The target is a bacterial DUF5615 domain-containing protein.

Target sequence: MKIKLMLDEDVQIELASALKAEGIDAISAQEFGRKGLPDEEQLNFANNNGRVIFTYNVGDFVKLHGTFITQGRDHQGIVVSKQLPISQALKGLLRLVNTLSADEMANRLEFLSNWLE

Starting binder: MEFEEFSEELKEEAKKVKKALAEIAESDDMEKKFEEVIKKYNINEFSKFFAALFARLRKKAGESKSKESFKRELKSIIQFIRYVFGQ

Folding the sequences together gives this model.
């Protein structure tokens, strides 16, 4: 199964458009009026829609990932990054989506910096 | 919450877990290596967080179709541990 993406509220909405132009199933939290919701609610929404969440909020999502491990809870995958220009974020996300399947990404946290090479 | 508060308490366990995960990632028989490192580092006596992490990974190692994909996942977990625990 190919990875489907959800971009967190802090990610440029234009990145969703750029991903779609490359044939990737991507949505933005901004498109569904989910701006301002707690991070756990954003992750739960992505999980319920079978989507890997991409976010610039590294610290909060790393903590959330650790909480899910301790609680034995599942998620569909988390990709974290420091703020990047759209072109760089697109490059990394395309490499990640073209390398990993949705099944491989389940319950996994990835740092996008490792995918920019 | 609880995860954030106990991260300092777990730094010594985190050092051992990183070493264990690296040994698994470098091995030719990761399932056998899991058994070896759990005993070597006494991981069954570790905190709930690390015990849960290892239980999840051990199950995943038996289910993984690609050893290279699983090794990449182990390296990502080591990076996560470095970020959270400063190790």
């Amino acid at each position: 199964m190919k990875i489907k993406l959800m971009l967190d509220e802090d990610v440029q909405i234009e990145l969703a458009s750029a991903l779609k132009a490359e044939g990737i199933d991507a949505i933005s939290a901004q498109e569904f009026g989910r701006k301002g919701l707690p991070d756990e609610e954003q992750l739960n929404f992505a999980n319920n829609n079978g989507r890997v969440i991409f976010t610039y909020n590294v610290g909060d999502f790393v903590k959330l990932h650790g909480t899910f491990i301790t609680q034995g809870r599942d998620h569909q995958g988390i990709v974290v990054s420091k703020q990047l220009p759209i072109s760089q974020a697109l490059k990394g996300l395309l490499r990640l989506v073209n390398t990993l399947s949705a099944d491989e990404m389940a319950n996994r946290l990835e740092f996008l910096s490792n995918w920019l090479e | 919450m609880e995860f954030e508060e106990f991260s300092e308490e777990l730094k010594e366990e985190a050092k051992k877990v990183k070493k264990a995960l690296a040994e698994i990632a470098e091995s030719d028989d990761m399932e056998k290596k899991f058994e070896e490192v759990i005993k070597k580092y006494n991981i069954n006596e570790f905190s709930k967080f690390f015990a849960a992490l290892f239980a999840r990974l051990r199950k995943k190692a038996g289910e993984s179709k690609s050893k290279e994909s699983f090794k990449r996942e182990l390296k990502s977990i080591i990076q996560f541990i470095r970020y959270v625990f400063g190790q």

Nothing here is measured in a laboratory: every structure and outcome is a computational prediction.

## Step 1: L53→Y, R72→H, S76→R

Introduce L53→Y, R72→H and S76→R, and predicted binding falls sharply. In the starting binder, L53 rests on target I69, R72 lies against target W115, and S76 hydrogen-bonds to target E110. The variant cannot be placed reliably, so its contacts are unknown and no single substitution can be blamed. The starting design remains the incumbent, the best so far.

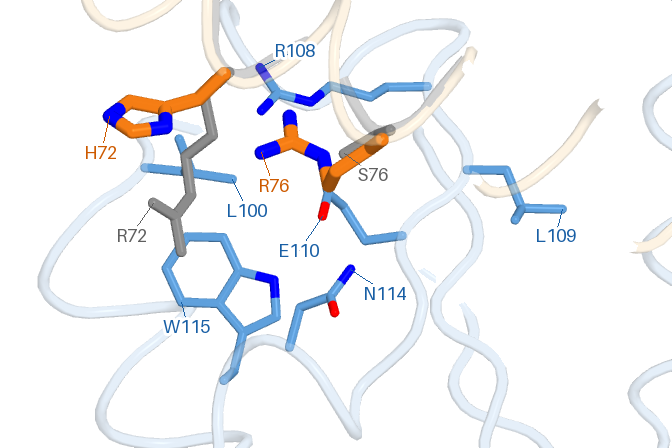
S76→R and R72→H overlaid on the earlier pose, with old side chains gray, new ones orange, and target residues, including R108, E110 and W115, blue. Dashes in these pictures mark polar contacts in a single prediction; some don't hold up in repeat predictions, and the text doesn't count them.

## Step 2: F34→L

Built into the incumbent, F34→L tightens predicted binding. Neither side chain at this helix 2 position keeps contact with the target. Leucine may suit the binder's own packing better, but the contacts offer no explanation. The substitution is carried forward.

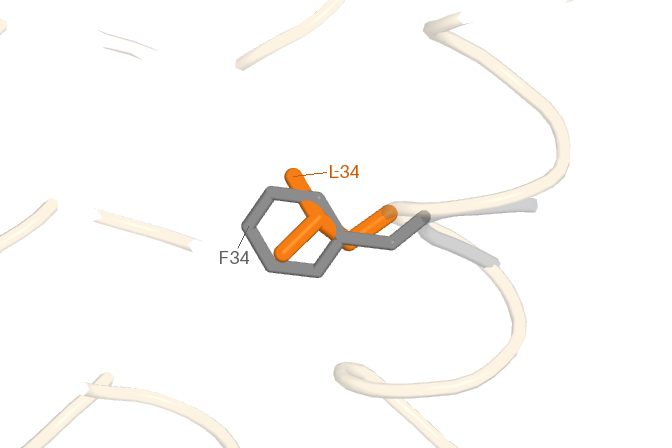
F34→L, with no target residue near enough to draw.

## Step 3: I24→A

Checked computationally, I24→A looks like a large downgrade and is dropped. This helix 1 position lies off the interface before and after, yet contacts change elsewhere: binder F49 loses target G66 and binder Y83 loses target F111, while binder E73 and F80 gain contacts. Removing a bulky hydrophobic side chain may disturb the support behind the binding helices.

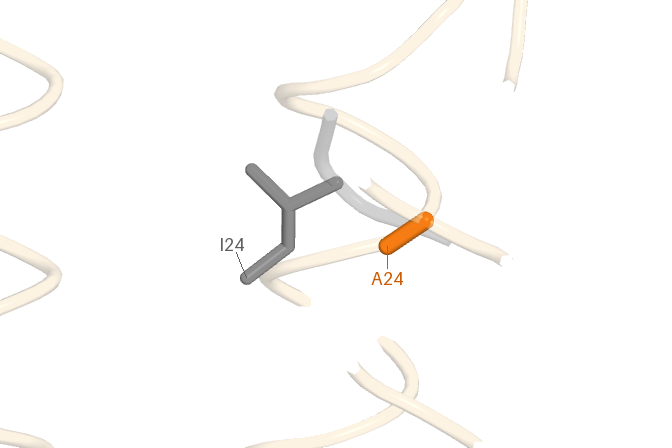
I24→A, with no target residue in range.

## Step 4: S27→A

Introduce S27→A, and predicted binding hardly shifts. This loop residue has no lasting target contact with or without its hydroxyl group. The incumbent keeps serine.

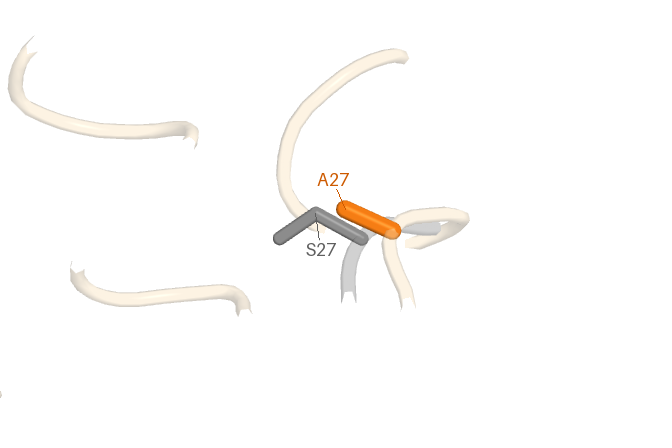
S27→A, with no target residue nearby.

## Step 5: F49→M

Placed in the incumbent, F49→M preserves predicted binding. From helix 3, methionine covers target G66 and I69 as phenylalanine does, and binder F80 additionally reaches target L109. A flexible hydrophobic chain seems able to replace the ring, but with no clear gain, F49 stays.

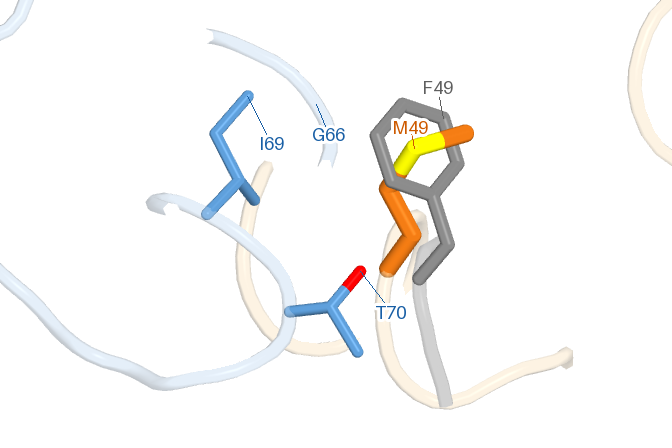
F49→M beside target G66, I69 and T70.

## Step 6: S69→A, Q79→R, V84→L

Modelled together, S69→A, Q79→R and V84→L look like an upgrade. All lie in helix 4. Binder R79 retains glutamine's contact with target F111 and hydrogen bond to target N114, and adds a hydrogen bond to target S113. Where V84 only grazes target V62, the longer leucine settles against target V62 and K63. A69 gives up serine's hydrogen bond to target E104.

Elsewhere, binder E73 gains a salt bridge to target R108, and binder F80 reaches target I69. The added reach at 79 and 84 plausibly outweighs the lost bond, although no contribution is isolated. All three substitutions enter the incumbent.

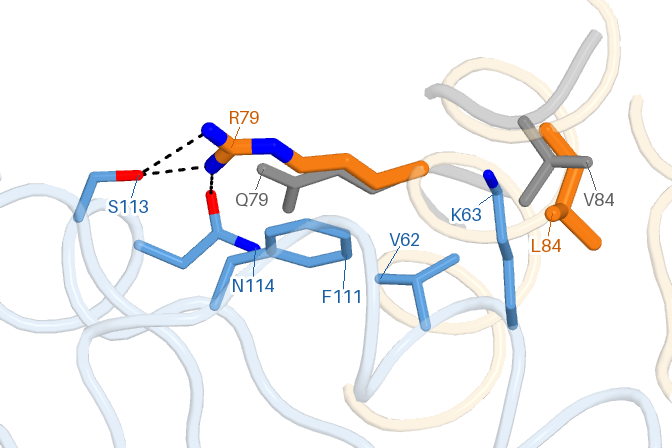
Q79→R and V84→L with target V62, K63, F111, S113 and N114.

## Step 7: A20→L

Introduce A20→L, and computed binding stays about level. Neither residue engages the target from this helix 1 site, and binder F3 loses its contact with target G66 at little apparent cost. The incumbent is unchanged.

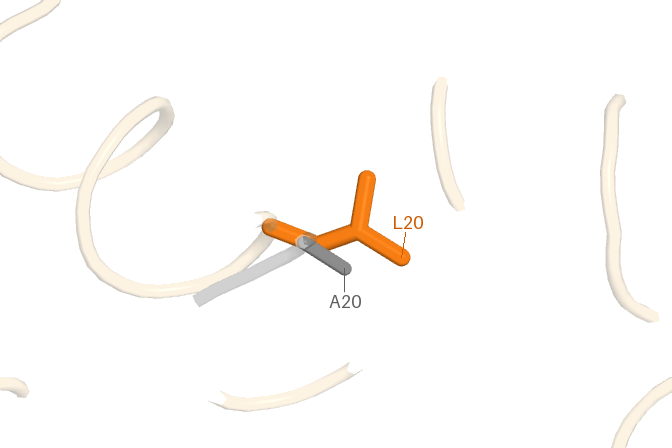
A20→L, with no target residue close enough to show.

## Step 8: A52→V, R56→L, E73→D

Engineered into the incumbent, A52→V, R56→L and E73→D greatly loosen predicted binding and are discarded. Binder R56, in helix 3, hydrogen-bonds to the backbone of target F68 and R73 and lies against target I69 and N107. Leucine's side chain cannot donate hydrogen bonds and merely brushes N107.

Binder V52 still meets target I69, and D73 keeps the salt bridge to target R108 but sits near the like-charged target E110. Losing the arginine is a likely cause, though repulsion may contribute.

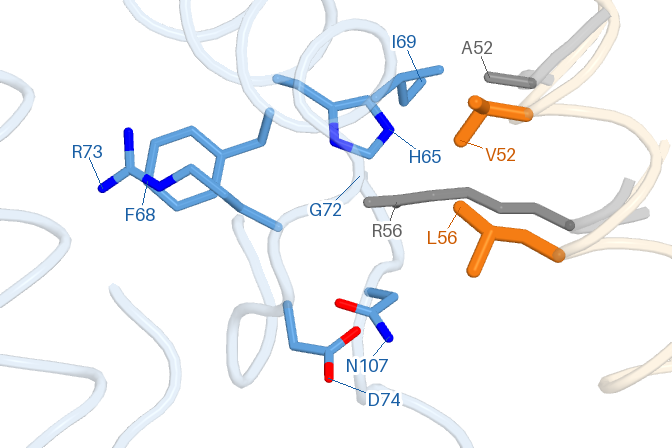
R56→L and A52→V near target F68, I69, R73 and N107.

## Step 9: M1→Y, F49→S, K75→S

In the prediction, M1→Y, F49→S and K75→S amount to a severe downgrade, and none is kept. Small, polar S49 only skims target I69 and T70, whereas phenylalanine covers target G66 and I69. Binder R56 also loses its hold on target F68 and I69. Binder positions 1 and 75 have little or no contact to lose, which points to position 49 without proving it responsible.

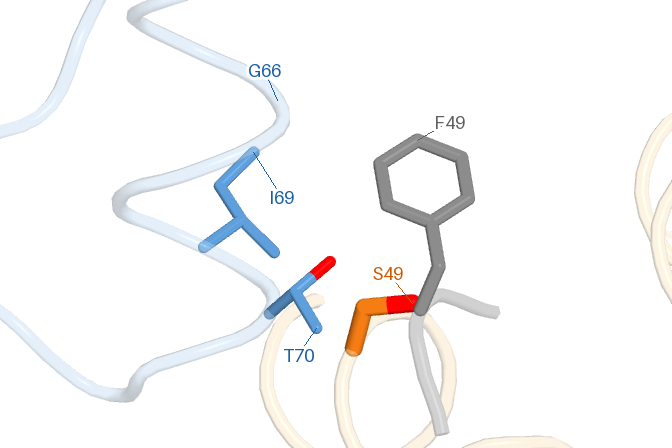
F49→S beside target G66, I69 and T70.

## Step 10: F49→Y

Introduce F49→Y alone, and predicted binding declines steeply. Tyrosine still touches target G66 and I69, but binder A52 and L53 lose I69, and binder K48 loses target T70. Since methionine is tolerated here, the likely difficulty is a polar hydroxyl on a rigid ring, which may ease helix 3 away from the target. F49 stays.

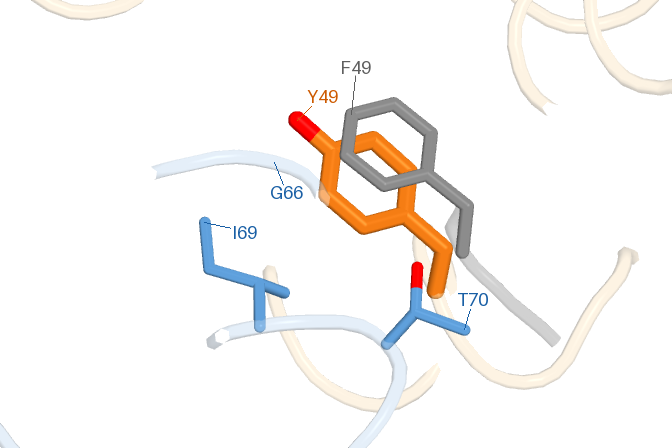
F49→Y beside target G66, I69 and T70.

## Step 11: L53→M, Y83→V, L84→E

Built into the incumbent, L53→M, Y83→V and L84→E greatly weaken predicted binding and are rejected. Beforehand, L53 meets target I69, Y83 spans target V58, G59, V62 and F111, and L84 rests on target V62 and K63. The variant has no dependable pose. Removing a broad ring and placing a charge beside a largely hydrophobic patch could both be costly.

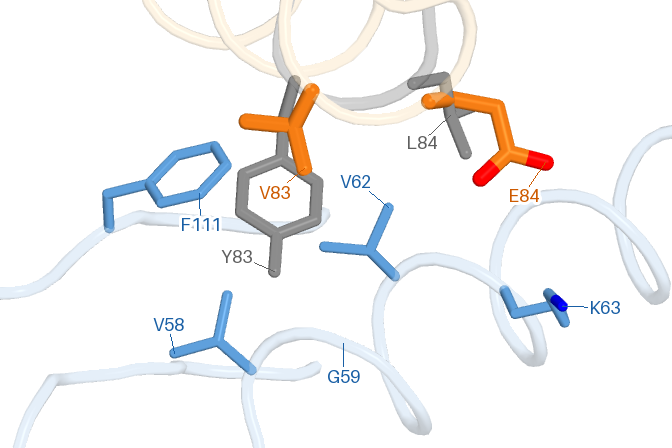
Y83→V and L84→E with target V58, G59, V62, K63 and F111.

## Step 12: L10→S, D28→E, K48→A

Checked computationally, L10→S, D28→E and K48→A look neutral. Binder positions 10 and 28 stay off the interface, while alanine at 48 gives up most of lysine's contact with target T70. That contact therefore appears dispensable. The incumbent stands.

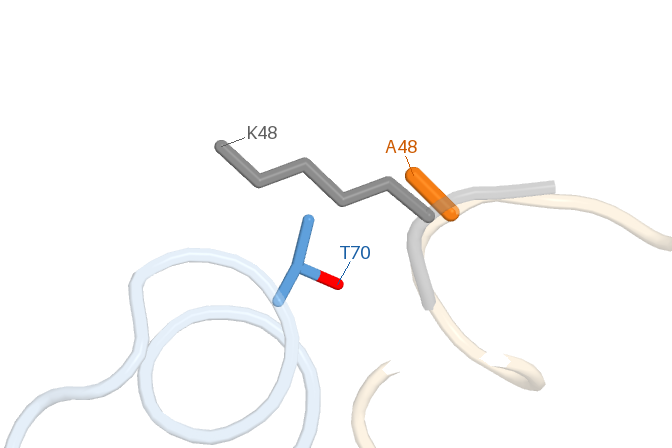
K48→A beside target T70.

## Step 13: L84→F

Introduce L84→F, and the result is a large drop in predicted binding. Phenylalanine keeps target V62 and K63 and extends to target G66, but binder F3 loses G66 and binder K48 loses target T70. The ring may crowd a space that leucine fits, so touching more of the target need not help. L84 stays.

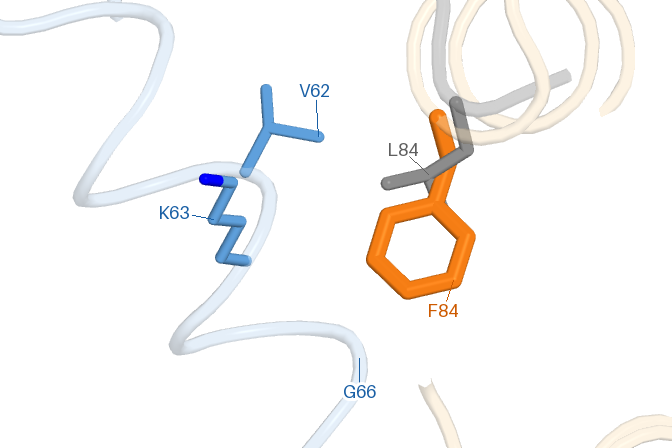
L84→F with target V62, K63 and G66.

## Step 14: E4→D

Placed in the incumbent, E4→D leaves predicted binding much as it is. Although this loop residue touches target K63 in the starting design, it has no persistent contact in the incumbent, and the shorter acid makes none either. It is not adopted.

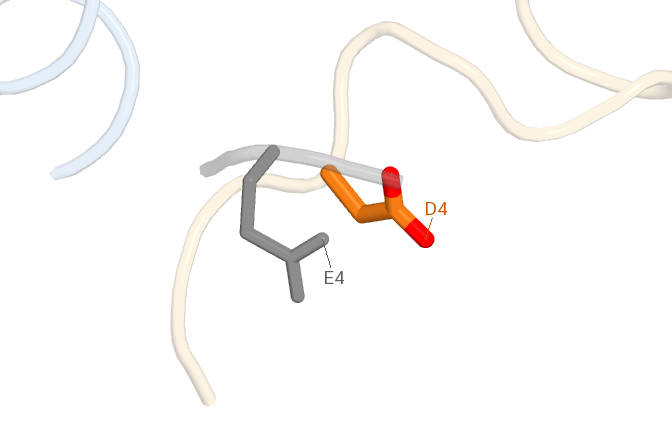
E4→D, with no target residue in range.

## Step 15: F3→Q, R56→K, F80→I

Modelled together, F3→Q, R56→K and F80→I look like a major downgrade. Binder Q3 loses phenylalanine's contacts with target G66 and T67. K56 forms a salt bridge to target D74 in place of arginine's backbone hydrogen bonds and packing. In helix 4, I80 keeps target H65 but trades target V62 and I69 for L109 and F111. The new contacts apparently fail to compensate, though the loss cannot be apportioned. None is carried forward.

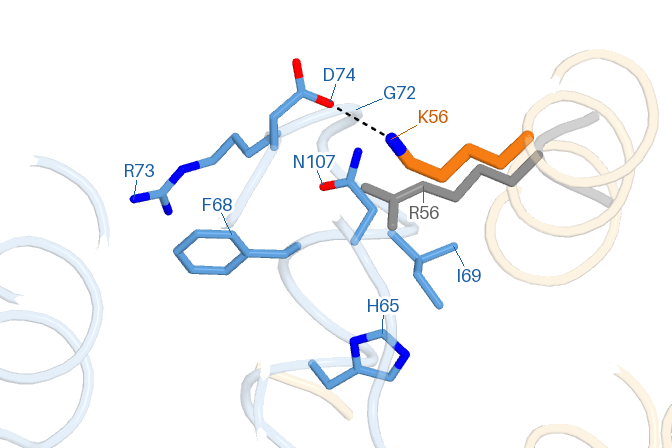
R56→K near target F68, I69, R73, D74 and N107.

## Step 16: M1→L

Introduce M1→L, and no real shift in binding is predicted. The terminal methionine has no stable target contact, and leucine only grazes target G66 and T67, probably too lightly to matter. M1 stays.

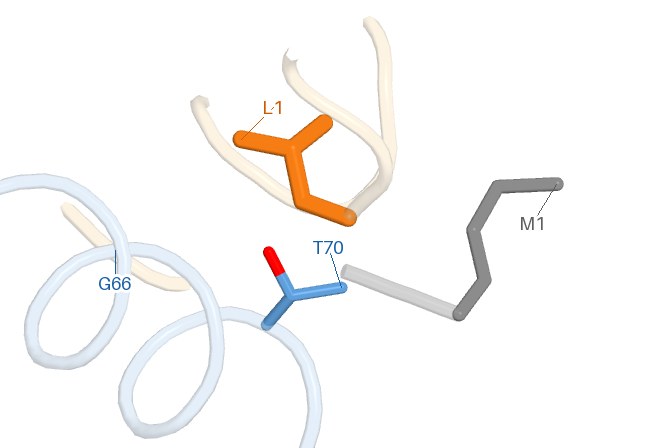
M1→L near target G66 and T70, with the old binder overlaid on the new pose.

## Step 17: F80→N

Engineered into the incumbent, F80→N loosens predicted binding. Phenylalanine lies across target V62, H65 and I69, whereas asparagine touches target L109 and hydrogen-bonds to its backbone. The binder shifts: its K48, F49 and A52 lose contacts, and its R56 approaches the like-charged target R108. The new hydrogen bond seems a poor exchange for the ring's broad surface, and F80 is retained.

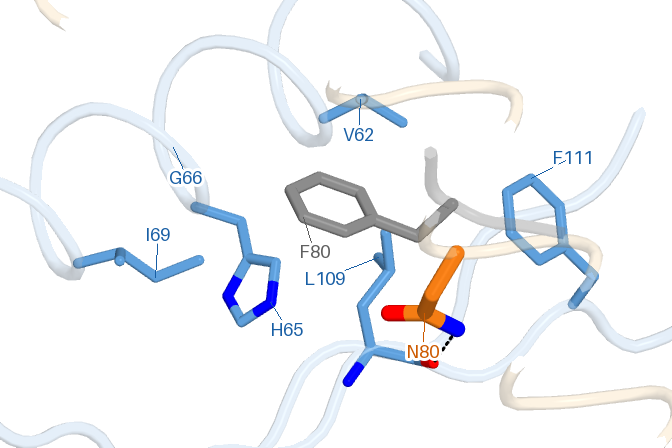
F80→N among target V62, H65, I69 and L109.

## Step 18: K48→Q, L53→V, R72→K

In the prediction, K48→Q, L53→V and R72→K make a large downgrade and are not kept. Binder Q48 retains little of lysine's contact with target T70. V53 still meets target I69, although binder A52 no longer does. K72 keeps target W115 and adds a hydrogen bond to the backbone of target N114 and a salt bridge to target E117, while binder K60 nears the like-charged target R108. The β-branched valine may unsettle helix 3, but these mixed changes do not clearly explain the loss.

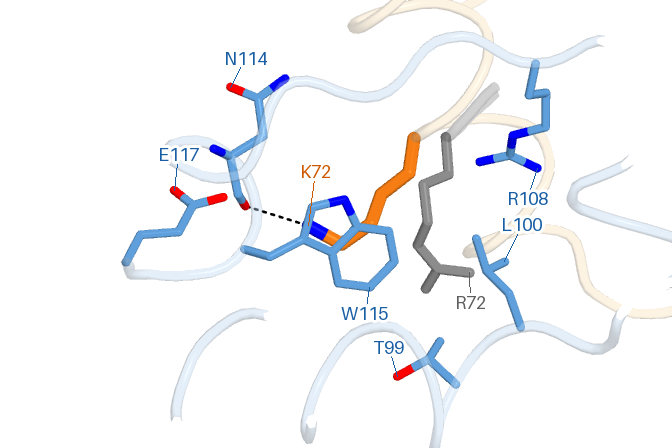
R72→K near target R108, N114, W115 and E117.

## The resulting design

The best design is the incumbent from step 6. It carries F34→L, S69→A, Q79→R and V84→L, and is predicted to bind far better than the start, with a confidently modelled interface.

Final binder: MEFEEFSEELKEEAKKVKKALAEIAESDDMEKKLEEVIKKYNINEFSKFFAALFARLRKKAGESKSKEAFKRELKSIIRFIRYLFGQ

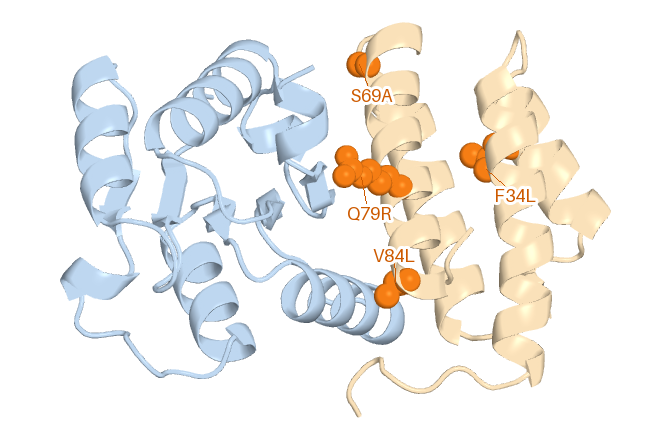
The whole final complex, with the target pale blue, the binder pale orange, and side chains that differ from the start as orange spheres.

## What the target wants

The predictions favor a hydrophobic face on binder helices 3 and 4, covering target V62, G66, I69 and F111. Binder position 49 suits phenylalanine or methionine, with A52 and L53 alongside. Position 80 favors phenylalanine, and position 84 a medium aliphatic side chain such as leucine. Y83 also appears important, though it is replaced only in combination.

Around this face, the favored binder uses R56 to hydrogen-bond to the target backbone, R79 to reach target S113 and N114, E73 to pair with target R108, and S76 to meet target E110. The evidence for each comes from grouped substitutions. Away from the interface, the predictions prefer leucine at binder position 34 and isoleucine at 24.

They disfavor polar groups at binder positions 49 and 80, an aromatic ring at 84, and probably a charge at 84 or a shorter side chain at 56. A new contact is no assurance of better predicted binding when established packing is lost along with it.